A tryptophan sits in a helix of the target, a bacterial flavodoxin-like domain-containing protein, beside an exposed strand edge. A 64-residue minibinder is modelled against this site.

Target sequence: MSNQSIKIIYASTSGNVEVVCDTVAEFLKEKGIESELFRSEQTSIDLIRENSLFLFATSTWENGTLNPFYMKLYKEMNELDLTGKRAGFIGLGDIRYEPVLFCAGLDVLKKRFTEKGGEEIHVNLKLNGDPYEFLDTVVKIWVDNFIKVLNKENDSKK

Starting binder sequence: MIKSERFEKGDKVGEVLVYRIVKDGKEVDTYELLFRLSENGPYASVENVPEELLDDFIDSFFNQ

The two are predicted to dock like this:
Amino acid sequence: MSNQSIKIIYASTSGNVEVVCDTVAEFLKEKGIESELFRSEQTSIDLIRENSLFLFATSTWENGTLNPFYMKLYKEMNELDLTGKRAGFIGLGDIRYEPVLFCAGLDVLKKRFTEKGGEEIHVNLKLNGDPYEFLDTVVKIWVDNFIKVLNKENDSKK
Amino acid sequence: MIKSERFEKGDKVGEVLVYRIVKDGKEVDTYELLFRLSENGPYASVENVPEELLDDFIDSFFNQ
Repeated sequence: MSNQSIKIIYASTSGNVEVVCDTVAEFLKEKGIESELFRSEQTSIDLIRENSLFLFATSTWENGTLNPFYMKLYKEMNELDLTGKRAGFIGLGDIRYEPVLFCAGLDVLKKRFTEKGGEEIHVNLKLNGDPYEFLDTVVKIWVDNFIKVLNKENDSKK
Repeated sequence: MIKSERFEKGDKVGEVLVYRIVKDGKEVDTYELLFRLSENGPYASVENVPEELLDDFIDSFFNQ
């Protein structure tokens, strides 16, 4: 992996997505990996166009829809060729509403990213309900393995 | 679901459910893991897990 910073773009309604993303950034920093956090609704599509490595994170909106805070970027992606761009994906949801719609908003975003040529490079992390109990367990291991994926990809490109 | 493992450590009880993924009508070499500490409480899941990472996630969840 080069010195490229990971761009973490997130949509958070209740603050839980932000907590998870802050925690991911902290774990990356502990391993010497730079990252920057961006709110999706305040992010220019140029951030995506000009960079190659991302984490996309969002909560699911009512009825399994994409969080409205991501809608602008989602629509703009439709006009891009995302070949060469790589990303991991993090979703938060609450299955009490409808289990088949769990994290469906993340899936909508991921589908467009990959349909436009982007590469899903890591396992998807999905959290149901309060994420606190999983920050130092599942989230930490997820980040550790993401770093392994990044290191492995760099070796393969040599 | 192809596997379910329950772990107890002191007073904590956890469970990992492992599912094999089917895409386009055929099984692929990836899995879904679901982690929970109570049957009806919050949980985490990890999708598209390749077989070689299964033990990393399972062992780390219960061995910390």

The binder's fourth strand pairs with target N124, K126 and N128, while its helix lies against the target helix carrying that tryptophan, W142. Residues numbered up to 64 are the binder's; higher numbers are the target's. Each variant is made from, and compared with, the template, meaning the best design so far. All structures and outcomes here are computed, not measured.

## Variant 1: positions 47 and 53

E47->K replaces a strand residue salt-bridged to target K126, and L53->T a helix residue resting on N145. The variant is predicted to bind worse, and the template stays. No reliable pose emerges. Lysine may repel K126, though either mutation could be responsible.

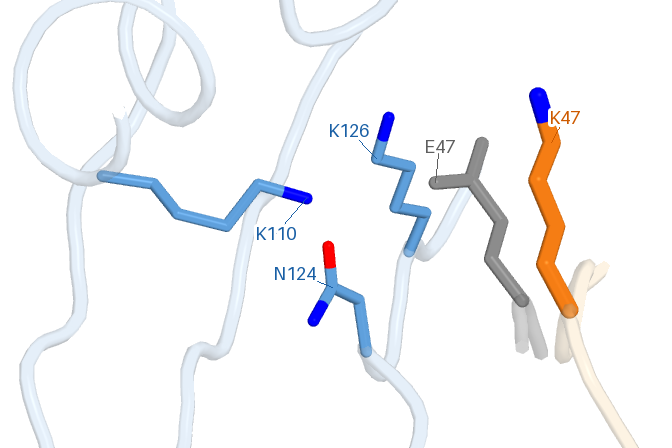
E47->K near target N124 and K126, with the old side chain gray, the new one orange and target residues blue. Each close-up shows one of several predicted models, with close polar atoms joined by dashes; the text follows the consensus of the predictions, so the two can differ.

## Variant 2: positions 43, 48 and 56

Y43->F alters a strand ring lying on target I95, F102 and N128. With it come N48->P, in a loop grazing E120 and V123, and D56->N, at a helix salt bridge to K148. Predicted binding improves, making this the template. F43 keeps the ring's contacts, P48 grazes V123, and N56 hydrogen-bonds to N145 instead. Phenylalanine may suit the greasy patch better, but the credit cannot be divided.

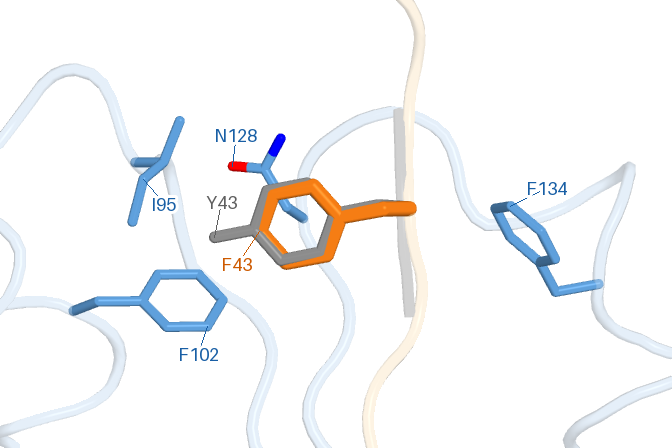
Y43->F beside target I95, F102 and N128.

## Variant 3: positions 12, 56 and 60

K12->N removes a salt bridge to target D136 and a hydrogen bond to the E133 backbone. N56->L and S60->W replace helix residues hydrogen-bonded to N145, with S60 also touching I141. Together they are expected to disfavor complex formation and are dropped. The pose is uncertain; lost polar bonds or tryptophan's bulk could be responsible.

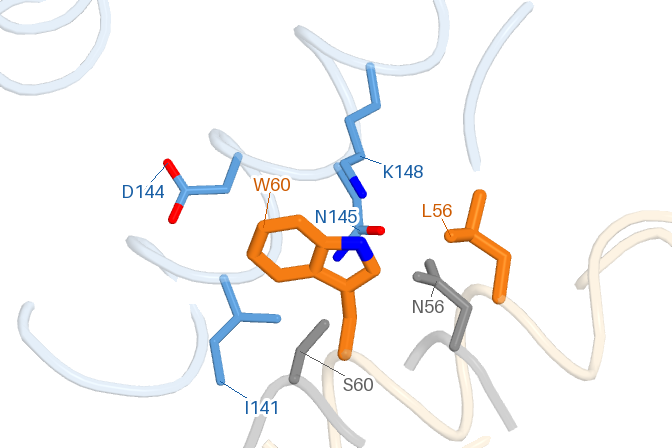
S60->W and N56->L near target I141 and N145.

## Variant 4: positions 43 and 57

F43->V removes the ring from target I95 and F102, while F57->K replaces a helix ring against V123 and N145. This variant is predicted to bind far worse and is discarded. It has no dependable pose, plausibly because both mutations strip away nonpolar packing.

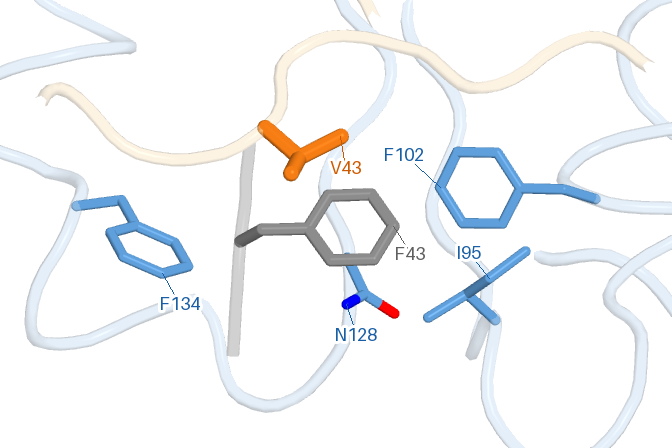
F43->V beside target I95, F102 and N128.

## Variant 5: positions 44 and 46

In the pairing strand, A44->Y enlarges a residue tucked against target L127, F134 and V138, and V46->A shrinks one touching V123. Predicted binding declines sharply, so the template stands. No clear pose forms. Tyrosine may not fit, and alanine may leave a gap.

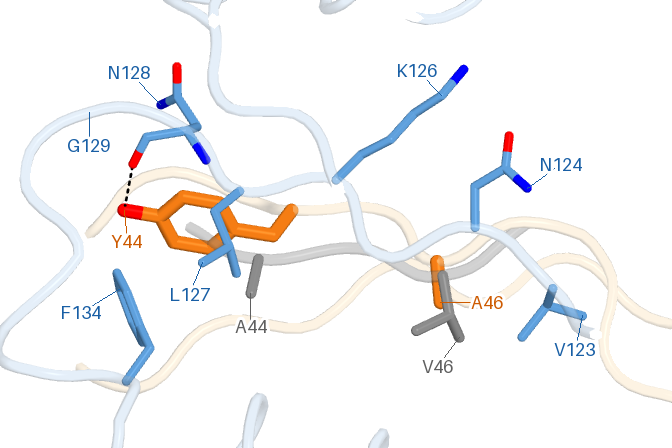
A44->Y and V46->A near target V123, L127 and F134.

## Variant 6: positions 9, 57 and 61

K9->L changes a strand residue touching target T137. In the helix, F57->M replaces the ring on V123 and N145, and F61->W the ring on T137, V138 and I141. They are expected to leave complex formation largely unaffected and are not kept. L9 retains T137, M57 retains V123, and W61 trades T137 for W142, while N56 loses its hydrogen bond. This surface seems to accept other large hydrophobic residues.

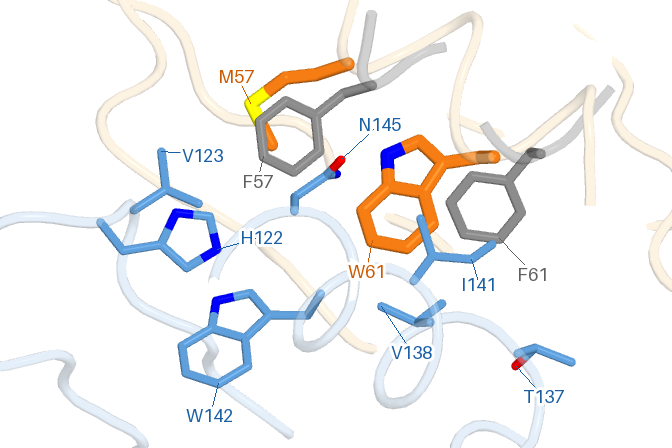
F61->W and F57->M near target V123, V138, I141 and W142.

## Variant 7: position 44

A44->R alone replaces the methyl group facing target L127, F134 and V138. The variant is predicted to bind far worse and is set aside. No trustworthy pose results, suggesting that this snug, nonpolar spot cannot house a long, charged side chain.

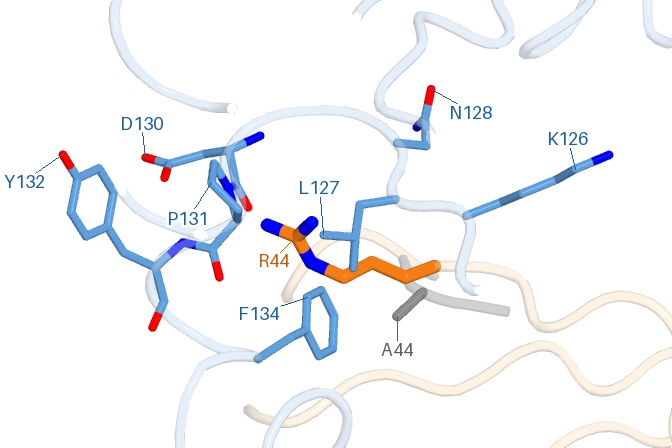
A44->R laid onto the template's pose, near target L127 and F134.

## Variant 8: positions 47 and 49

E47->D shortens the acid paired with target K126, and V49->I enlarges a loop residue grazing V123. Predicted binding holds steady, and the template is unchanged. D47 keeps the salt bridge and backbone bond to N124, while I49 still only brushes V123, so these conservative swaps apparently add little.

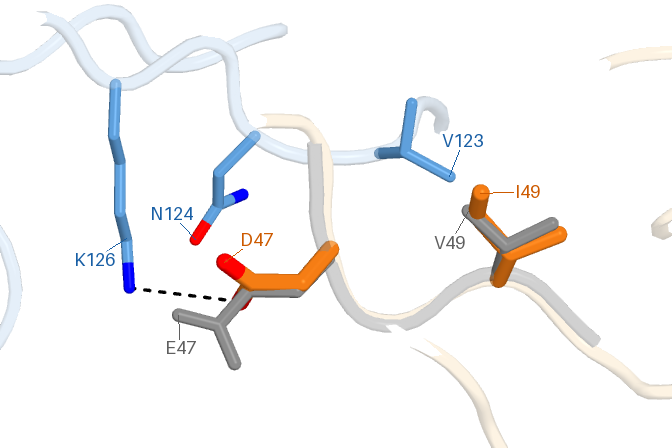
E47->D and V49->I near target V123, N124 and K126.

## Variant 9: position 46

V46->Q puts an amide where valine packs against target V123. As modelled, it strongly disfavors complex formation and is rejected. No convincing pose is found. Valine is nonpolar and favors strands, and glutamine may sacrifice both advantages.

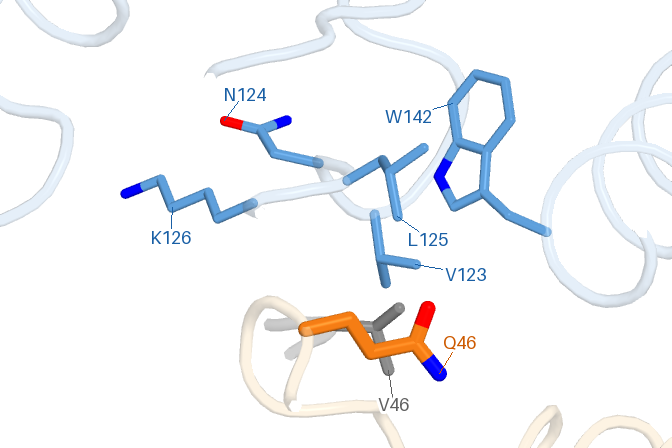
V46->Q near target V123, L125 and W142.

## Variant 10: positions 29 and 47

D29->N changes a strand residue without steady target contact, and E47->S removes the acid paired with target K126. The variant is predicted to bind better and becomes the template. S47 keeps the backbone bond to N124; P42 gains E133 and F134, while F61 loses T137 and I141. The salt bridge appears dispensable, though the contacts do not clearly explain the gain.

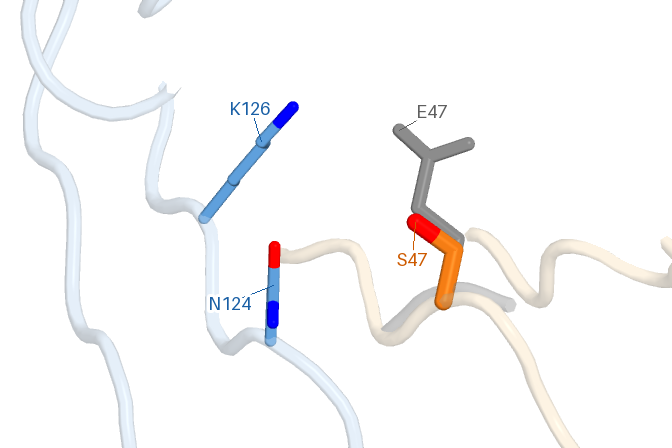
E47->S beside target N124 and K126.

## Variant 11: positions 46 and 64

V46->E replaces the valine now touching target V123 and L125, and Q64->N shortens the terminal residue on T137 and I141. Predicted binding declines, and neither is kept. E46 touches V123 and W142, N64 retains only I141, and binder F35 and F57 lose packing. A charge among nonpolar residues is a plausible cost, as is the shorter terminal side chain.

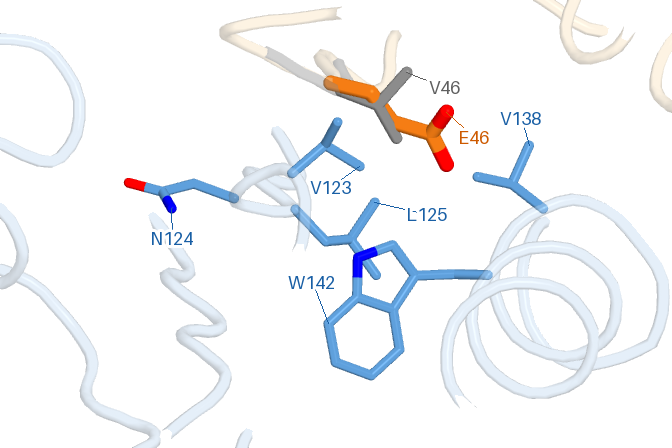
V46->E near target V123, L125 and W142.

## Variant 12: position 37

L37->M changes a loop residue lying on target E133 and T137. It is expected to favor complex formation and joins the template. M37 keeps those contacts and adds F134, although V46 loses L125. The longer, flexible side chain presumably reaches the aromatic ring more easily.

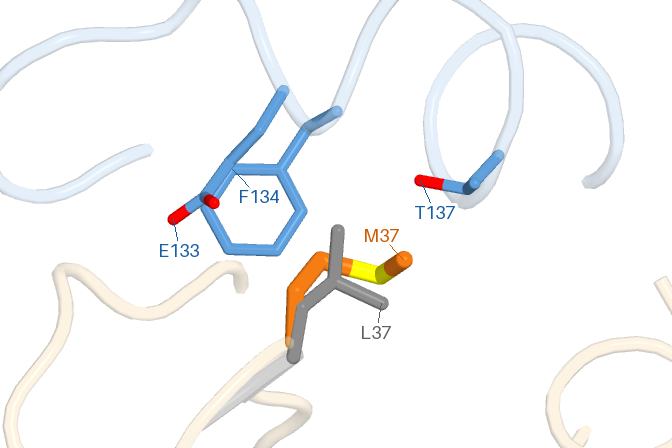
L37->M beside target E133, F134 and T137.

## Variant 13: positions 44 and 61

A44->K replaces the alanine against target F134 and V138, and F61->R the helix ring on V138. The variant is predicted to bind far worse and is discarded. No pose is credible. Both mutations bring charge to a hydrophobic surface, and the result echoes the earlier enlargements of A44.

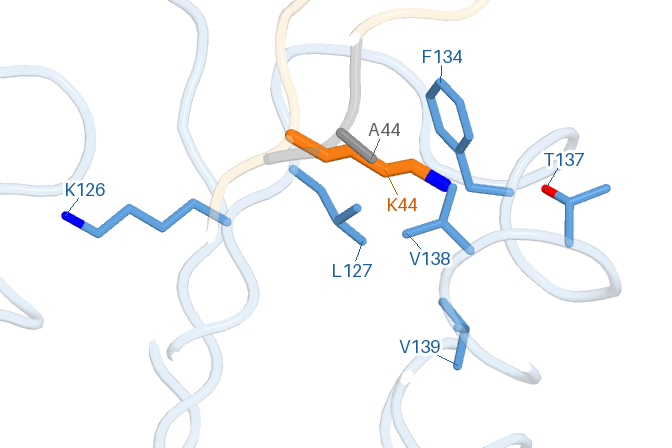
A44->K laid onto the template's pose, near target L127, F134 and V138.

## Variant 14: positions 37, 43 and 64

M37->V shortens the residue spanning target E133, F134 and T137; F43->P removes the ring from I95, F102 and N128; and Q64->N alters a contact with I141. Predicted binding falls steeply, so the template stays. V37 loses T137, P43 holds only N128, and N64 merely brushes D136. Uncovering I95 and F102 may matter most, though it is not tested alone.

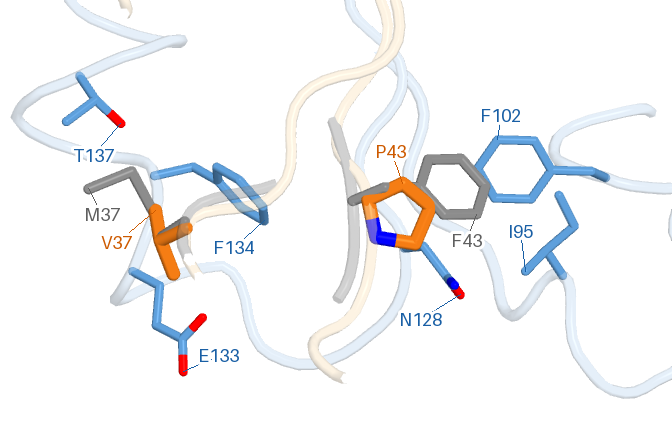
F43->P and M37->V near target I95, F102, F134 and T137.

## Variant 15: positions 16 and 53

V16->L, in a strand, and L53->E, in the helix, replace residues without steady target contact in this template. As modelled, they favor complex formation, and both are carried forward. L16 still makes no steady contact, but E53 forms a salt bridge with target K152, and F57 gains V123. The new charge pair is the likeliest explanation.

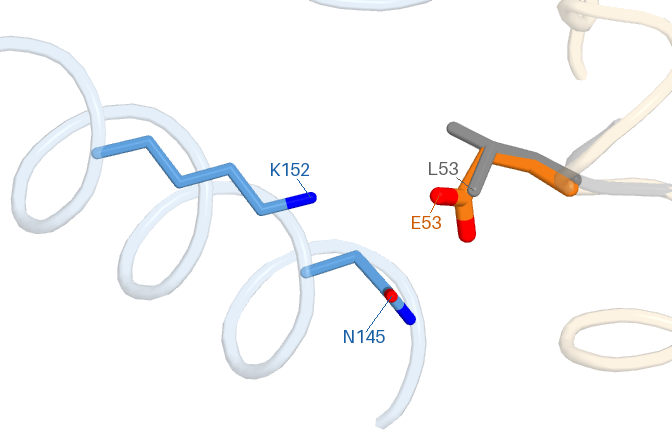
L53->E near target N145 and K152.

## Variant 16: positions 56 and 64

N56->A removes the amide bonded to target N145. Q64->N shortens a residue that hydrogen-bonds to the D136 backbone and rests on T137 and I141. The variant is predicted to bind worse and is dropped. A56 has no steady partner, N64 only grazes D136 and T137, and F57 loses V123. Both replacements seem too short to preserve the polar bonds.

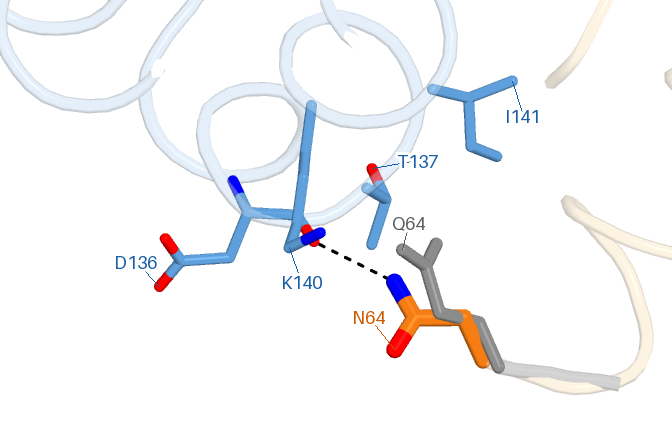
Q64->N near target D136, T137 and I141.

## Variant 17: position 57

F57->K, now on its own, replaces the ring covering target V123, I141 and N145. Predicted binding declines sharply, and the template stands. K57 touches only V123, and N56 loses its bond to N145. A slender, charged chain apparently cannot supply the broad nonpolar cover needed here.

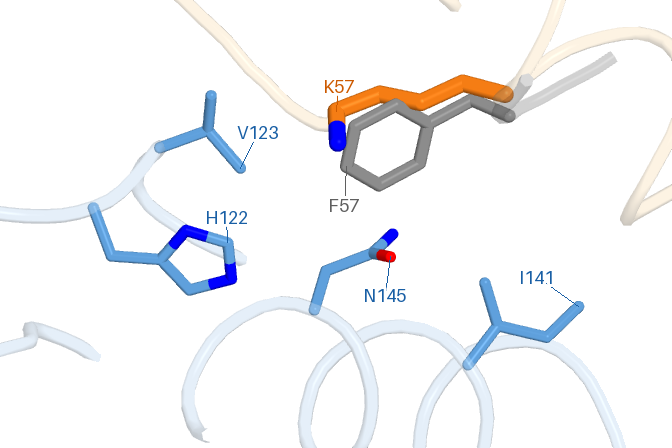
F57->K near target V123, I141 and N145.

## Variant 18: positions 42 and 43

P42->M replaces a loop proline against target G129, E133 and F134, while F43->Y restores the hydroxyl on the ring facing I95, F102 and N128. The pair is expected to disfavor complex formation and is not kept. M42 shifts to R96 and N128, and Y43 loses I95. Either a looser loop or the more polar ring could account for this.

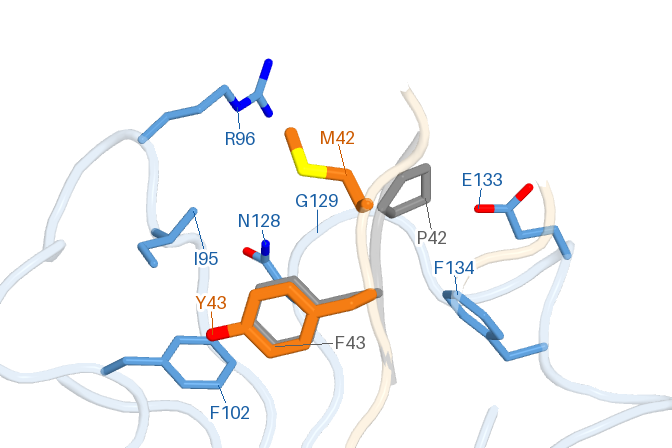
F43->Y and P42->M near target I95, R96, F102 and F134.

## The resulting design

Variant 15 is the best overall, with a confidently modelled interface and far better predicted binding than the start. It carries V16->L, D29->N, L37->M, Y43->F, E47->S, N48->P, L53->E and D56->N.

Final binder sequence: MIKSERFEKGDKVGELLVYRIVKDGKEVNTYELLFRMSENGPFASVSPVPEEELDNFIDSFFNQ

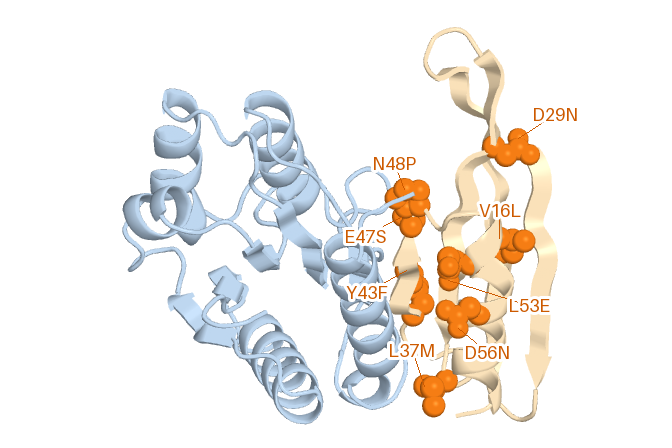
The final complex, with the target pale blue, the binder pale orange and side chains that differ from the start as orange spheres.

## What this target wants

The predictions favor a binder strand whose backbone pairs with target N124, K126 and N128 through positions 47, 45 and 43. Along it, they prefer phenylalanine at 43 over I95 and F102, little more than a methyl at 44 against F134 and V138, and valine at 46 against V123. Position 47 needs no salt bridge; serine serves. In the adjoining loop, methionine at 37 and proline at 42 cover F134.

On the helix, the predictions favor large hydrophobic residues at 57 and 61, bordered by polar partners: E53 for target K152, N56 for N145 and terminal Q64 for the D136 backbone. They argue against bulk at 44, polar or charged residues at 46 and charge at 57. Less certainly, since these changes come only in combinations, they also discourage losing the ring at 43, lysine at 47, arginine at 61 and shortening Q64.